The binder covers a largely helical surface of the Sigma D regulator from Alteromonadaceae, where hydrophobic side chains lie among small polar and acidic ones. It is a 65-residue minibinder that meets this surface with two helices. All structures and binding effects described here are computed, not measured.

Target sequence: MLNQVEIAKQRWGGANKTIDAWLDERRQLLIKYCQLAGVNGQTQAALPDMADVDEFCSILMDYLSVGHFEVYEMLVSDDSEGLKLKQQIFPRISKTTDLALDFNDKFTENFNADNAQSFDTDITRLGEALVDRFELEDQLIQHIHVTVNDTVPS

Starting binder: SLLEDYLRKVRIYEAQLRRYQRLAAAHPEPGDANRREIESRRARLERMAAQLIDMLAEVIRAAAR

A model of the two together, with the target as the first chain:
């Protein structure tokens, strides 16, 4: 009994640090999104310069990388409920990843007068995808918090 | 599918590789801060590449069945 609690705390403690760093990166991504999207409506004089777009794309790709390579498998338990959740959630996250990758391919180091015309539309679509993504990721976070707290069947 | 998941991760890896290559090319003799960032990105790419090699082996094994 005591050994199992200690093992769970070790796994959870490492996962907590990784998840906390990942959520801090999400916060930075959201801050940059709001700055870039011109949330307060003064858009003509506030078009972003190339450096701001490149920084956003860098933060965006870092967030995707940490999720797909480091975090998502930590958030899914090794049981039938975890597998079911993975099957329901990961394809939907993957669709938002594809949209984010397309945005990055279009604008990173390539923000110019030719593609700036679509930028307001594309950044709005990305924001909607990010909201969807964060809701899906939060369901995974909620799942693992419940699973760890319920290590013994009720 | 496993192949689709592999290809998606390859796209992420390629985007990060391009950023690393541009950073390294911009700083052929980097100062301490830029050197640390270049080294950090290289280490991350190495870990990602190792995962992709393992995934590719799984894709090939699945296709051989």
């Amino acid at each position: 009994m005591l050994n199992q609690v200690e093992i769970a705390k070790q796994r959870w403690g490492g996962a907590n640090k990784t998840i906390d760093a990942w959520l801090d990166e999400r916060r930075q991504l959201l801050i940059k999104y709001c700055q870039l999207a011109g949330v307060n409506g003064q858009t003509q004089a506030a078009l972003p310069d190339m450096a701001d777009v490149d920084e956003f794309c860098s933060i965006l790709m870092d967030y995707l990388s940490v999720g797909h390579f480091e975090v998502y498998e930590m958030l899914v338990s090794d049981d039938s409920e975890g597998l079911k959740l993975k099957q329901q959630i990961f394809p939907r996250i993957s669709k938002t990843t594809d949209l984010a990758l397309d945005f990055n391919d279009k604008f990173t180091e390539n923000f110019n007068a030719d593609n700036a015309q679509s930028f307001d539309t594309d950044i709005t679509r990305l924001g909607e995808a990010l909201v969807d993504r964060f809701e899906l990721e939060d369901q995974l976070i909620q799942h693992i918090h419940v699973t760890v707290n319920d290590t013994v069947p009720s | 599918s496993l192949l689709e998941d592999y290809l998606r991760k390859v796209r992420i890896y390629e985007a990060q590789l391009r950023r690393y290559q541009r950073l390294a090319a911009a700083h052929p003799e980097p100062g301490d801060a830029n050197r640390r960032e270049i080294e950090s990105r290289r280490a991350r790419l190495e870990r990602m590449a190792a995962q992709l090699i393992d995934m590719l082996a799984e894709v090939i094994r699945a296709a051989a069945r």

Each design makes its changes to the binder, building on the best design so far.

## Design 1: R44→F

The R44→F variant is estimated to have higher affinity than the starting binder. On helix 2, R44 forms a salt bridge with target D62. Phenylalanine gives that up and lies against target S65, V66, F69 and E70, suggesting that covering this partly hydrophobic patch is worth more here than the charge pair. F44 is carried forward.

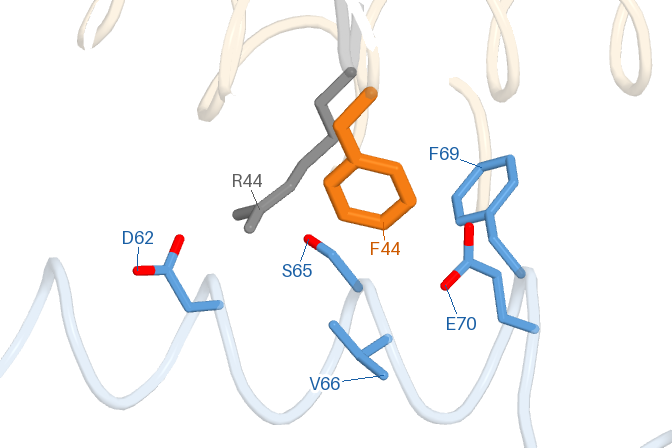
R44→F beside target D62, S65, V66, F69 and E70, with the old side chain gray, the new one orange and target residues blue. Each close-up shows one of several predicted models, with close polar atoms joined by dashes; the discussion ignores those that don't recur across predictions.

## Design 2: R19→I

Against design 1, R19→I ties on predicted affinity. On helix 1, R19 rests against target C57 and S58 and hydrogen-bonds to N104 and T108. Isoleucine instead touches target S58 and M61, while binder Q16 loses contact with M61 and binder R41 loses its hydrogen bond to S58. The new nonpolar contact may roughly repay these losses. The change is not kept.

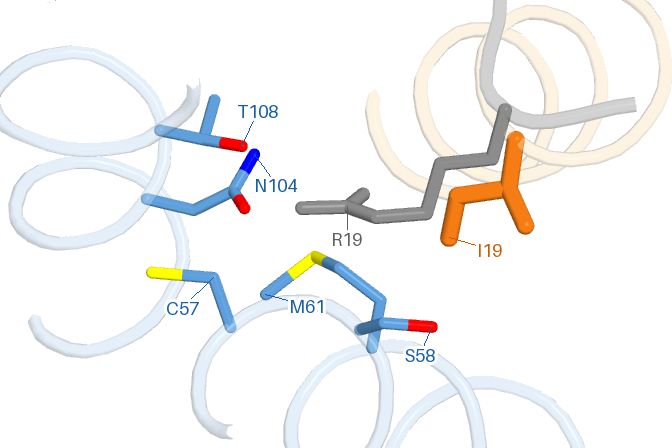
R19→I with target C57, S58, M61, N104 and T108.

## Design 3: I38→M + F44→R + Q51→F

Modelling places I38→M + F44→R + Q51→F below design 1. Binder position 38 makes no lasting target contact with either residue. R44 trades the ring's packing for salt bridges to target E25 and D62. F51 still touches target F69 but cannot hydrogen-bond to its backbone as glutamine does, and binder K9 loses its bond to the backbone of target H68. Reversing the first change probably explains part of the decline.

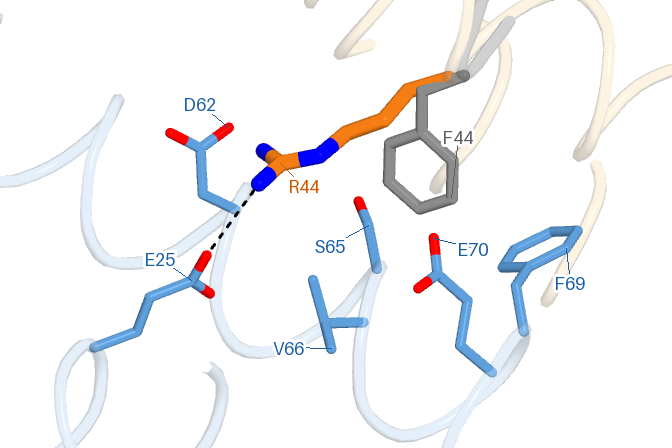
F44→R with target E25, D62, V66 and F69.

## Design 4: R19→E

R19→E is expected to bind far more loosely than design 1. The variant has no reliable modelled placement, so what replaces arginine's contacts with target C57, S58, N104 and T108 is unknown. Since isoleucine is tolerated here, losing arginine is an unlikely explanation by itself. Repulsion from nearby target acids such as D62 is more plausible.

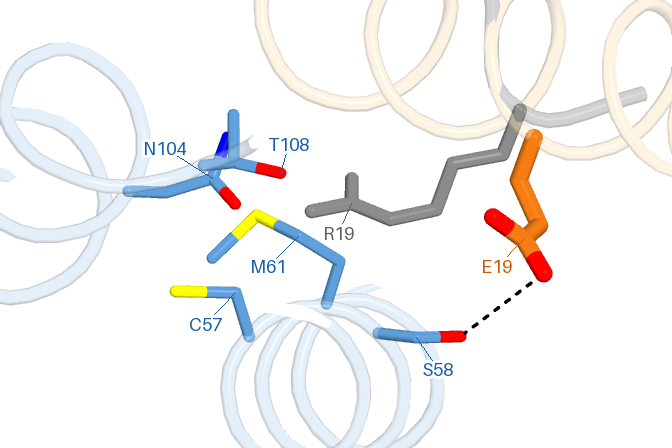
R19→E with target C57, S58, M61, N104 and T108.

## Design 5: R18→E

R18→E greatly weakens predicted affinity relative to design 1. R18, on helix 1, has no persistent target contact, and the variant cannot be positioned with confidence, so contacts do not explain the result. One possibility is that reversing this charge reduces longer-range attraction to the acidic target.

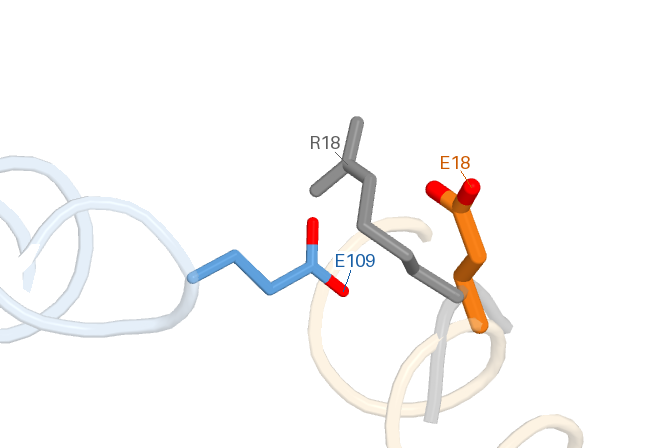
R18→E near target E109, with the variant laid onto the pose of design 1.

## Design 6: R8→V + R11→K + M48→K

With R8→V + R11→K + M48→K, computed binding deteriorates sharply versus design 1. On helix 1, R8 lies along target S94 and T97 and pairs with D98, while R11 covers target L101 and pairs with D102 and D105. Afterward, V8 touches target H68 and K11 pairs only with D98.

K48 keeps methionine's contact with target F69 and adds a salt bridge to E70. Elsewhere, binder I12 loses target L101, binder F44 loses target V66 and F69, and binder D5 pairs with target K86 but nears the like-charged E73. The binder appears to shift, with new salt bridges failing to make up for lost packing.

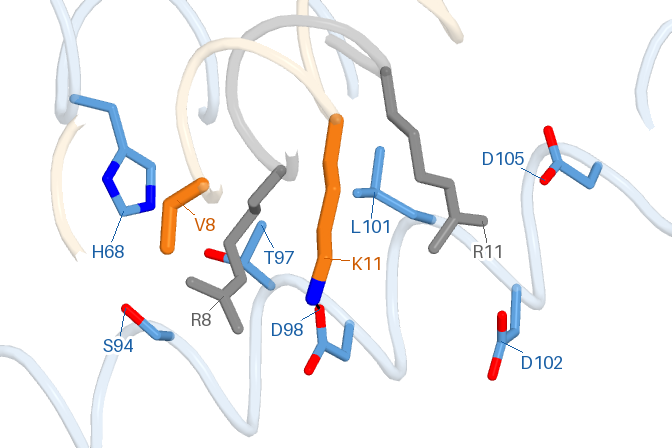
R8→V + R11→K with target H68, D98, L101, D102 and D105.

## Design 7: A15→R

The affinity of A15→R is estimated to be far lower than that of design 1. A15, on helix 1, only grazes target M61 and N104, and the arginine variant yields no dependable bound structure. Alanine's light contact may mark a tight space that cannot take a long, charged side chain.

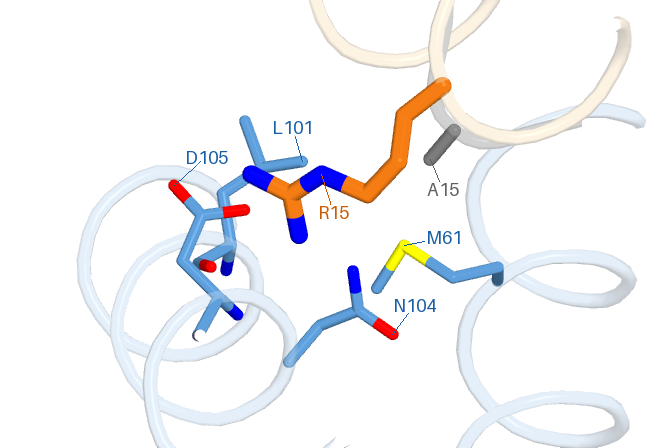
A15→R laid onto the pose of design 1, with target M61, L101, N104 and D105.

## Design 8: K9→L + Q16→A + R19→N

Against design 1, K9→L + Q16→A + R19→N wins on predicted affinity. L9 stays against target H68 and F69 without lysine's hydrogen bond to the H68 backbone. A16 only brushes target S65, giving up glutamine's packing and its hydrogen bonds to D62 and S65. N19 exchanges arginine's bonds to target N104 and T108 for bonds to S58, including its backbone, and D62.

Binder R41 loses its bond to target S58, while binder I12 gains target L64. Shorter side chains may let helix 1 settle more snugly, though no single change can be credited. All three are carried forward.

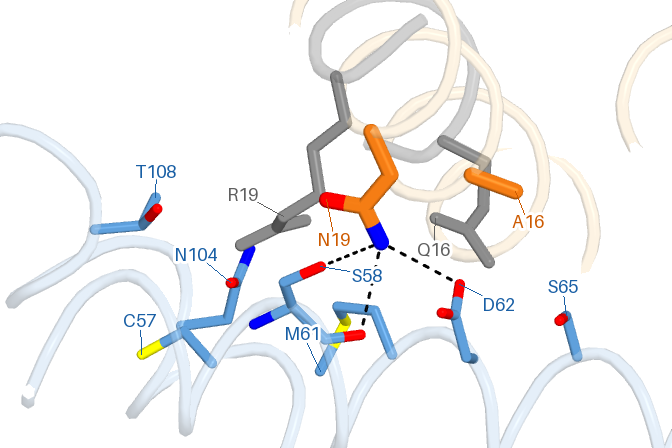
Q16→A + R19→N with target S58, M61, D62, S65, N104 and T108.

## Design 9: L9→K + A16→Q + F44→R

Computation puts L9→K + A16→Q + F44→R far below design 8. K9 regains its bond to the target H68 backbone, and Q16 touches target M61 and S65 and bonds to D62. However, R44 merely skims the patch that phenylalanine covers. Binder I12 also loses target L64 and T97, and binder N19 loses its bond to the target S58 backbone. The recovered hydrogen bonds apparently cannot offset the looser packing.

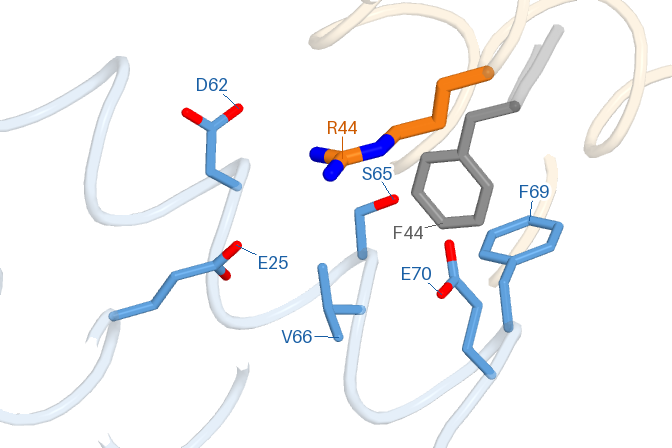
F44→R with target D62, S65, V66, F69 and E70.

## Design 10: A16→Q + N19→I + F44→R

In predicted binding, A16→Q + N19→I + F44→R is about indistinguishable from design 8, which remains the best design so far. Q16 packs against and hydrogen-bonds to target M61 and S65, and also bonds to D62. I19 replaces asparagine's hydrogen bonds with packing against target S58 and M61. R44 swaps the ring's contacts for a salt bridge to target D62, and binder I12 loses target L64.

This design differs from design 9 only in having L9 and I19, so that hydrophobic pair seems to help compensate for losing F44.

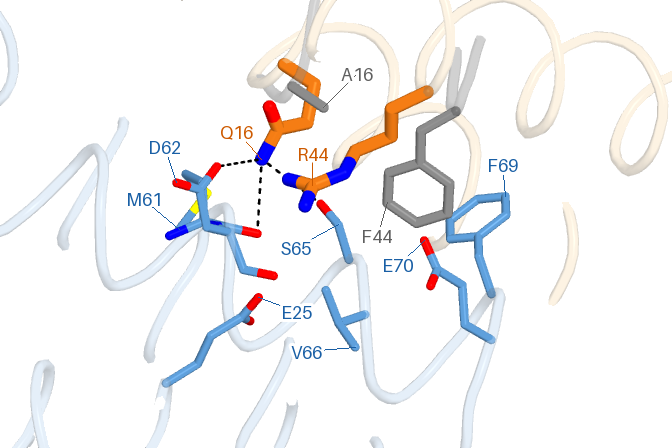
A16→Q + F44→R with target M61, D62, S65, V66 and F69.

## Design 11: L9→K + N19→I + I53→E

L9→K + N19→I + I53→E improves predicted affinity over design 8. K9 restores the hydrogen bond to the target H68 backbone while still lying against H68 and F69. I19 drops the bonds to target S58 and D62 and rests on S58 and M61. Position 53, on helix 2, has no stable target contact before or after.

Hydrophobic contact with M61 and the restored bond may both help, although an indirect effect of E53 cannot be excluded. All three changes are carried forward.

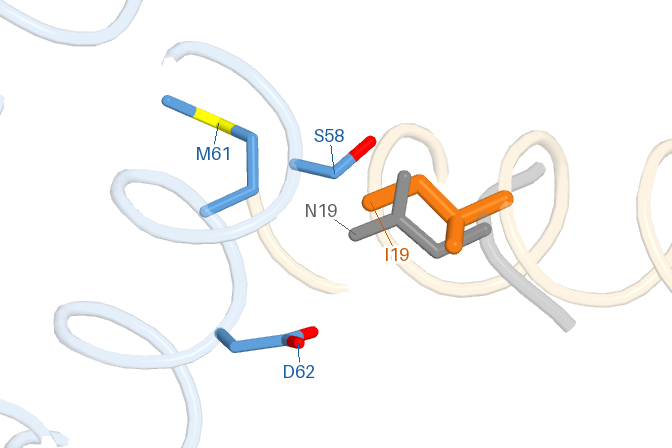
N19→I with target S58, M61 and D62.

## Design 12: R8→Y + R22→W + M48→Q

With R8→Y + R22→W + M48→Q, modelled binding falls steeply from design 11, and no trustworthy arrangement emerges. The changes remove the charges that pair R8 with target D98 and R22 with target E109, and make a side chain touching target F69 more polar. Any of these could contribute.

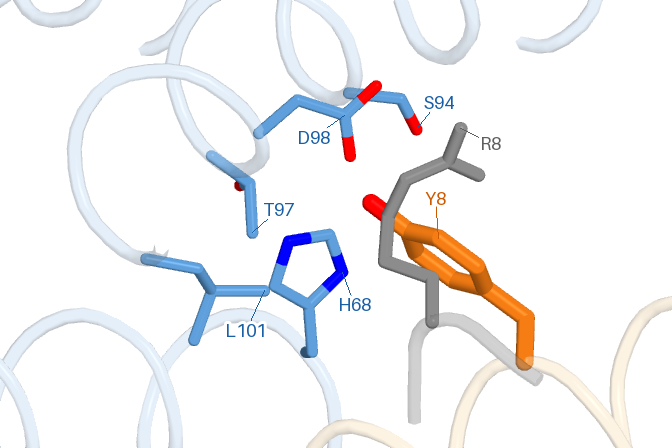
R8→Y with target H68, S94, T97, D98 and L101.

## Design 13: R8→I + F44→R + Q51→V

The affinity of R8→I + F44→R + Q51→V is estimated to be much lower than that of design 11. I8 still touches target S94 and T97 but cannot pair with D98. R44 leaves the ring's patch for target E25 and D62. V51 touches target F69 without the backbone hydrogen bond, and binder K9 loses its bond to target H68. New contacts, from binder R11 to target D98 and binder M48 to target S65, seem too little to compensate.

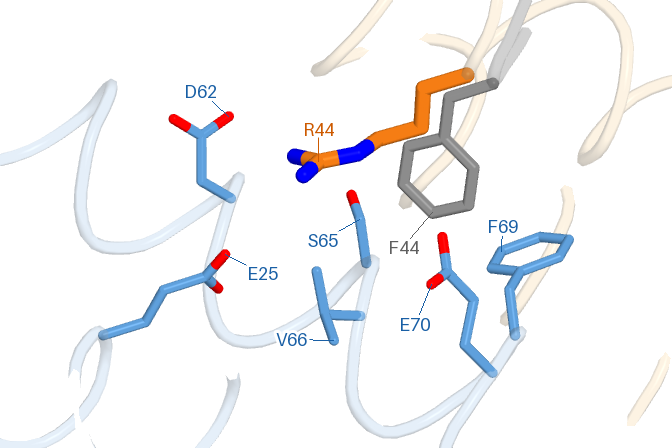
F44→R with target E25, D62, S65, V66 and F69.

## Design 14: I12→T + R47→E + Q51→E

Against design 11, I12→T + R47→E + Q51→E loses heavily on predicted affinity, and its bound position is uncertain. I12 nestles among target L64, S65, H68, F69, T97 and L101, a site that smaller, polar threonine probably fills poorly. E47 replaces a salt-bridge partner of target E70 with a like charge, and E51 cannot donate a hydrogen bond to the target F69 backbone. Their separate effects are unresolved.

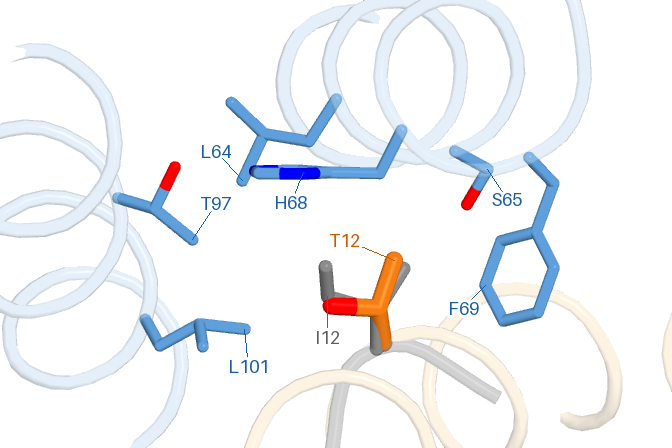
I12→T with target L64, S65, H68, F69, T97 and L101.

## Design 15: K9→A + R22→G + R47→K

Modelling ranks K9→A + R22→G + R47→K below design 11. A9 still touches target H68 and F69 but lacks the backbone hydrogen bond. G22 gives up packing and a salt bridge with target E109, and glycine may also loosen helix 1. K47 preserves the pairing with target E70, which binder F44 no longer touches, and binder I19 loses target M61. The decline may be the sum of these losses.

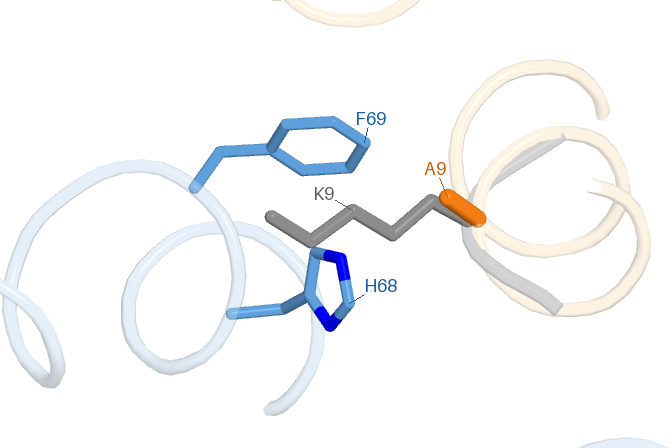
K9→A with target H68 and F69.

## Design 16: K9→H + I12→T + M48→L

K9→H + I12→T + M48→L is expected to bind much more loosely than design 11. All three original side chains touch target F69, and the variant's placement is too uncertain to assign new contacts. Threonine at position 12 again accompanies a large loss, which makes it a suspect, but it is never tested alone.

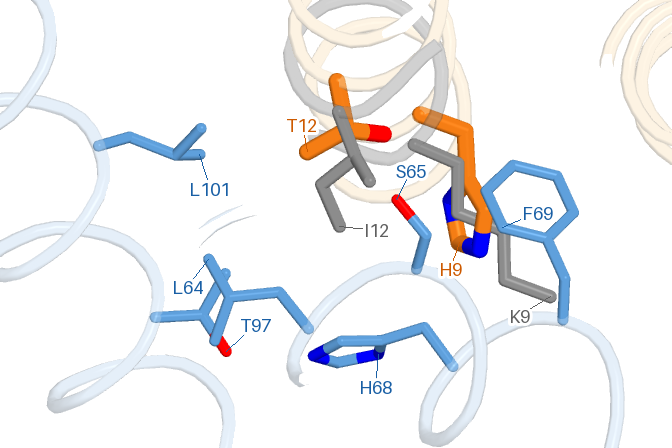
K9→H + I12→T laid onto the pose of design 11, with target L64, H68, F69 and L101.

## Design 17: R8→V + R11→Y + Q51→F

R8→V + R11→Y + Q51→F greatly weakens predicted affinity relative to design 11, leaving no convincing model of the complex. The new side chains cannot reproduce the arginines' salt bridges to target D98, D102 and D105, or glutamine's bond to the target F69 backbone. Hydrophobic surface seems a poor substitute for these polar contacts.

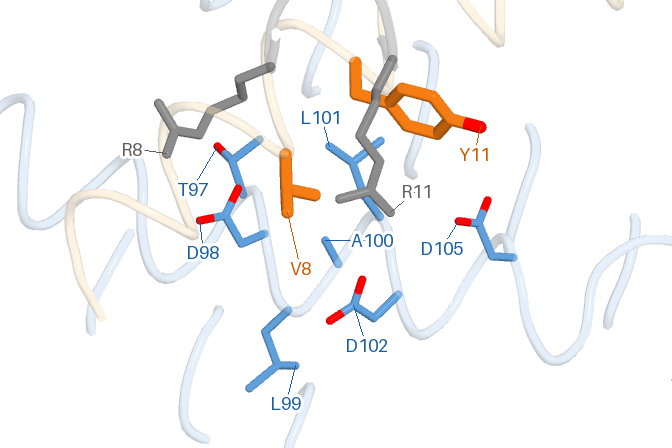
R8→V + R11→Y laid onto the pose of design 11, with target T97, D98, L101, D102 and D105.

## What this target wants from a binder

Design 11 is the best overall, with a confidently modelled interface and far better predicted binding than the start. It carries Q16→A + R19→I + R44→F + I53→E.

Final binder: SLLEDYLRKVRIYEAALRIYQRLAAAHPEPGDANRREIESRRAFLERMAAQLEDMLAEVIRAAAR

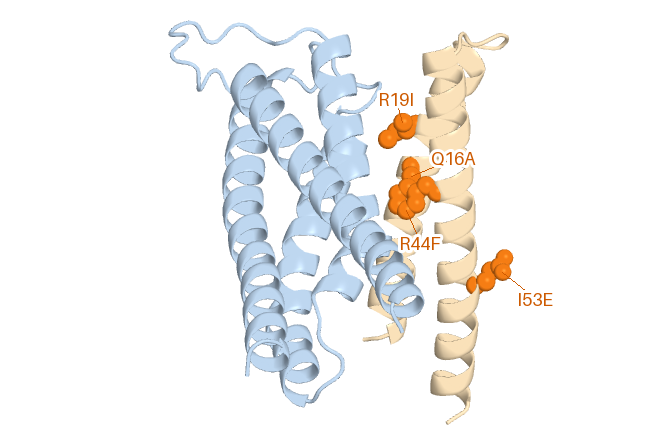
The final complex, with the target pale blue, the binder pale orange and the side chains that differ from the start as orange spheres.

The predictions favor a hydrophobic center, with binder I12 among target L64, F69 and L101, and binder F44, M48 and L52 around target F69. Phenylalanine at 44 is the only gain shown by a lone change. Binder position 15 appears to need a small side chain. Alanine suits 16 in combination, and 19 accepts isoleucine, arginine or, in some settings, asparagine.

Around that center, the predictions favor positive charges facing the target's acids: binder R8 with D98, R11 with D102 and D105, R22 with E109, R41 with D62, and R47 with E70. Binder K9 and Q51 add hydrogen bonds to the target backbone, although leucine also serves at 9. Support for these positions comes from combined changes, and R41 is never varied.

The clearest predicted liabilities are glutamate at binder position 18 or 19 and arginine at 15. The combined changes also argue against threonine at 12 and against removing the arginines that face the target's acidic patch.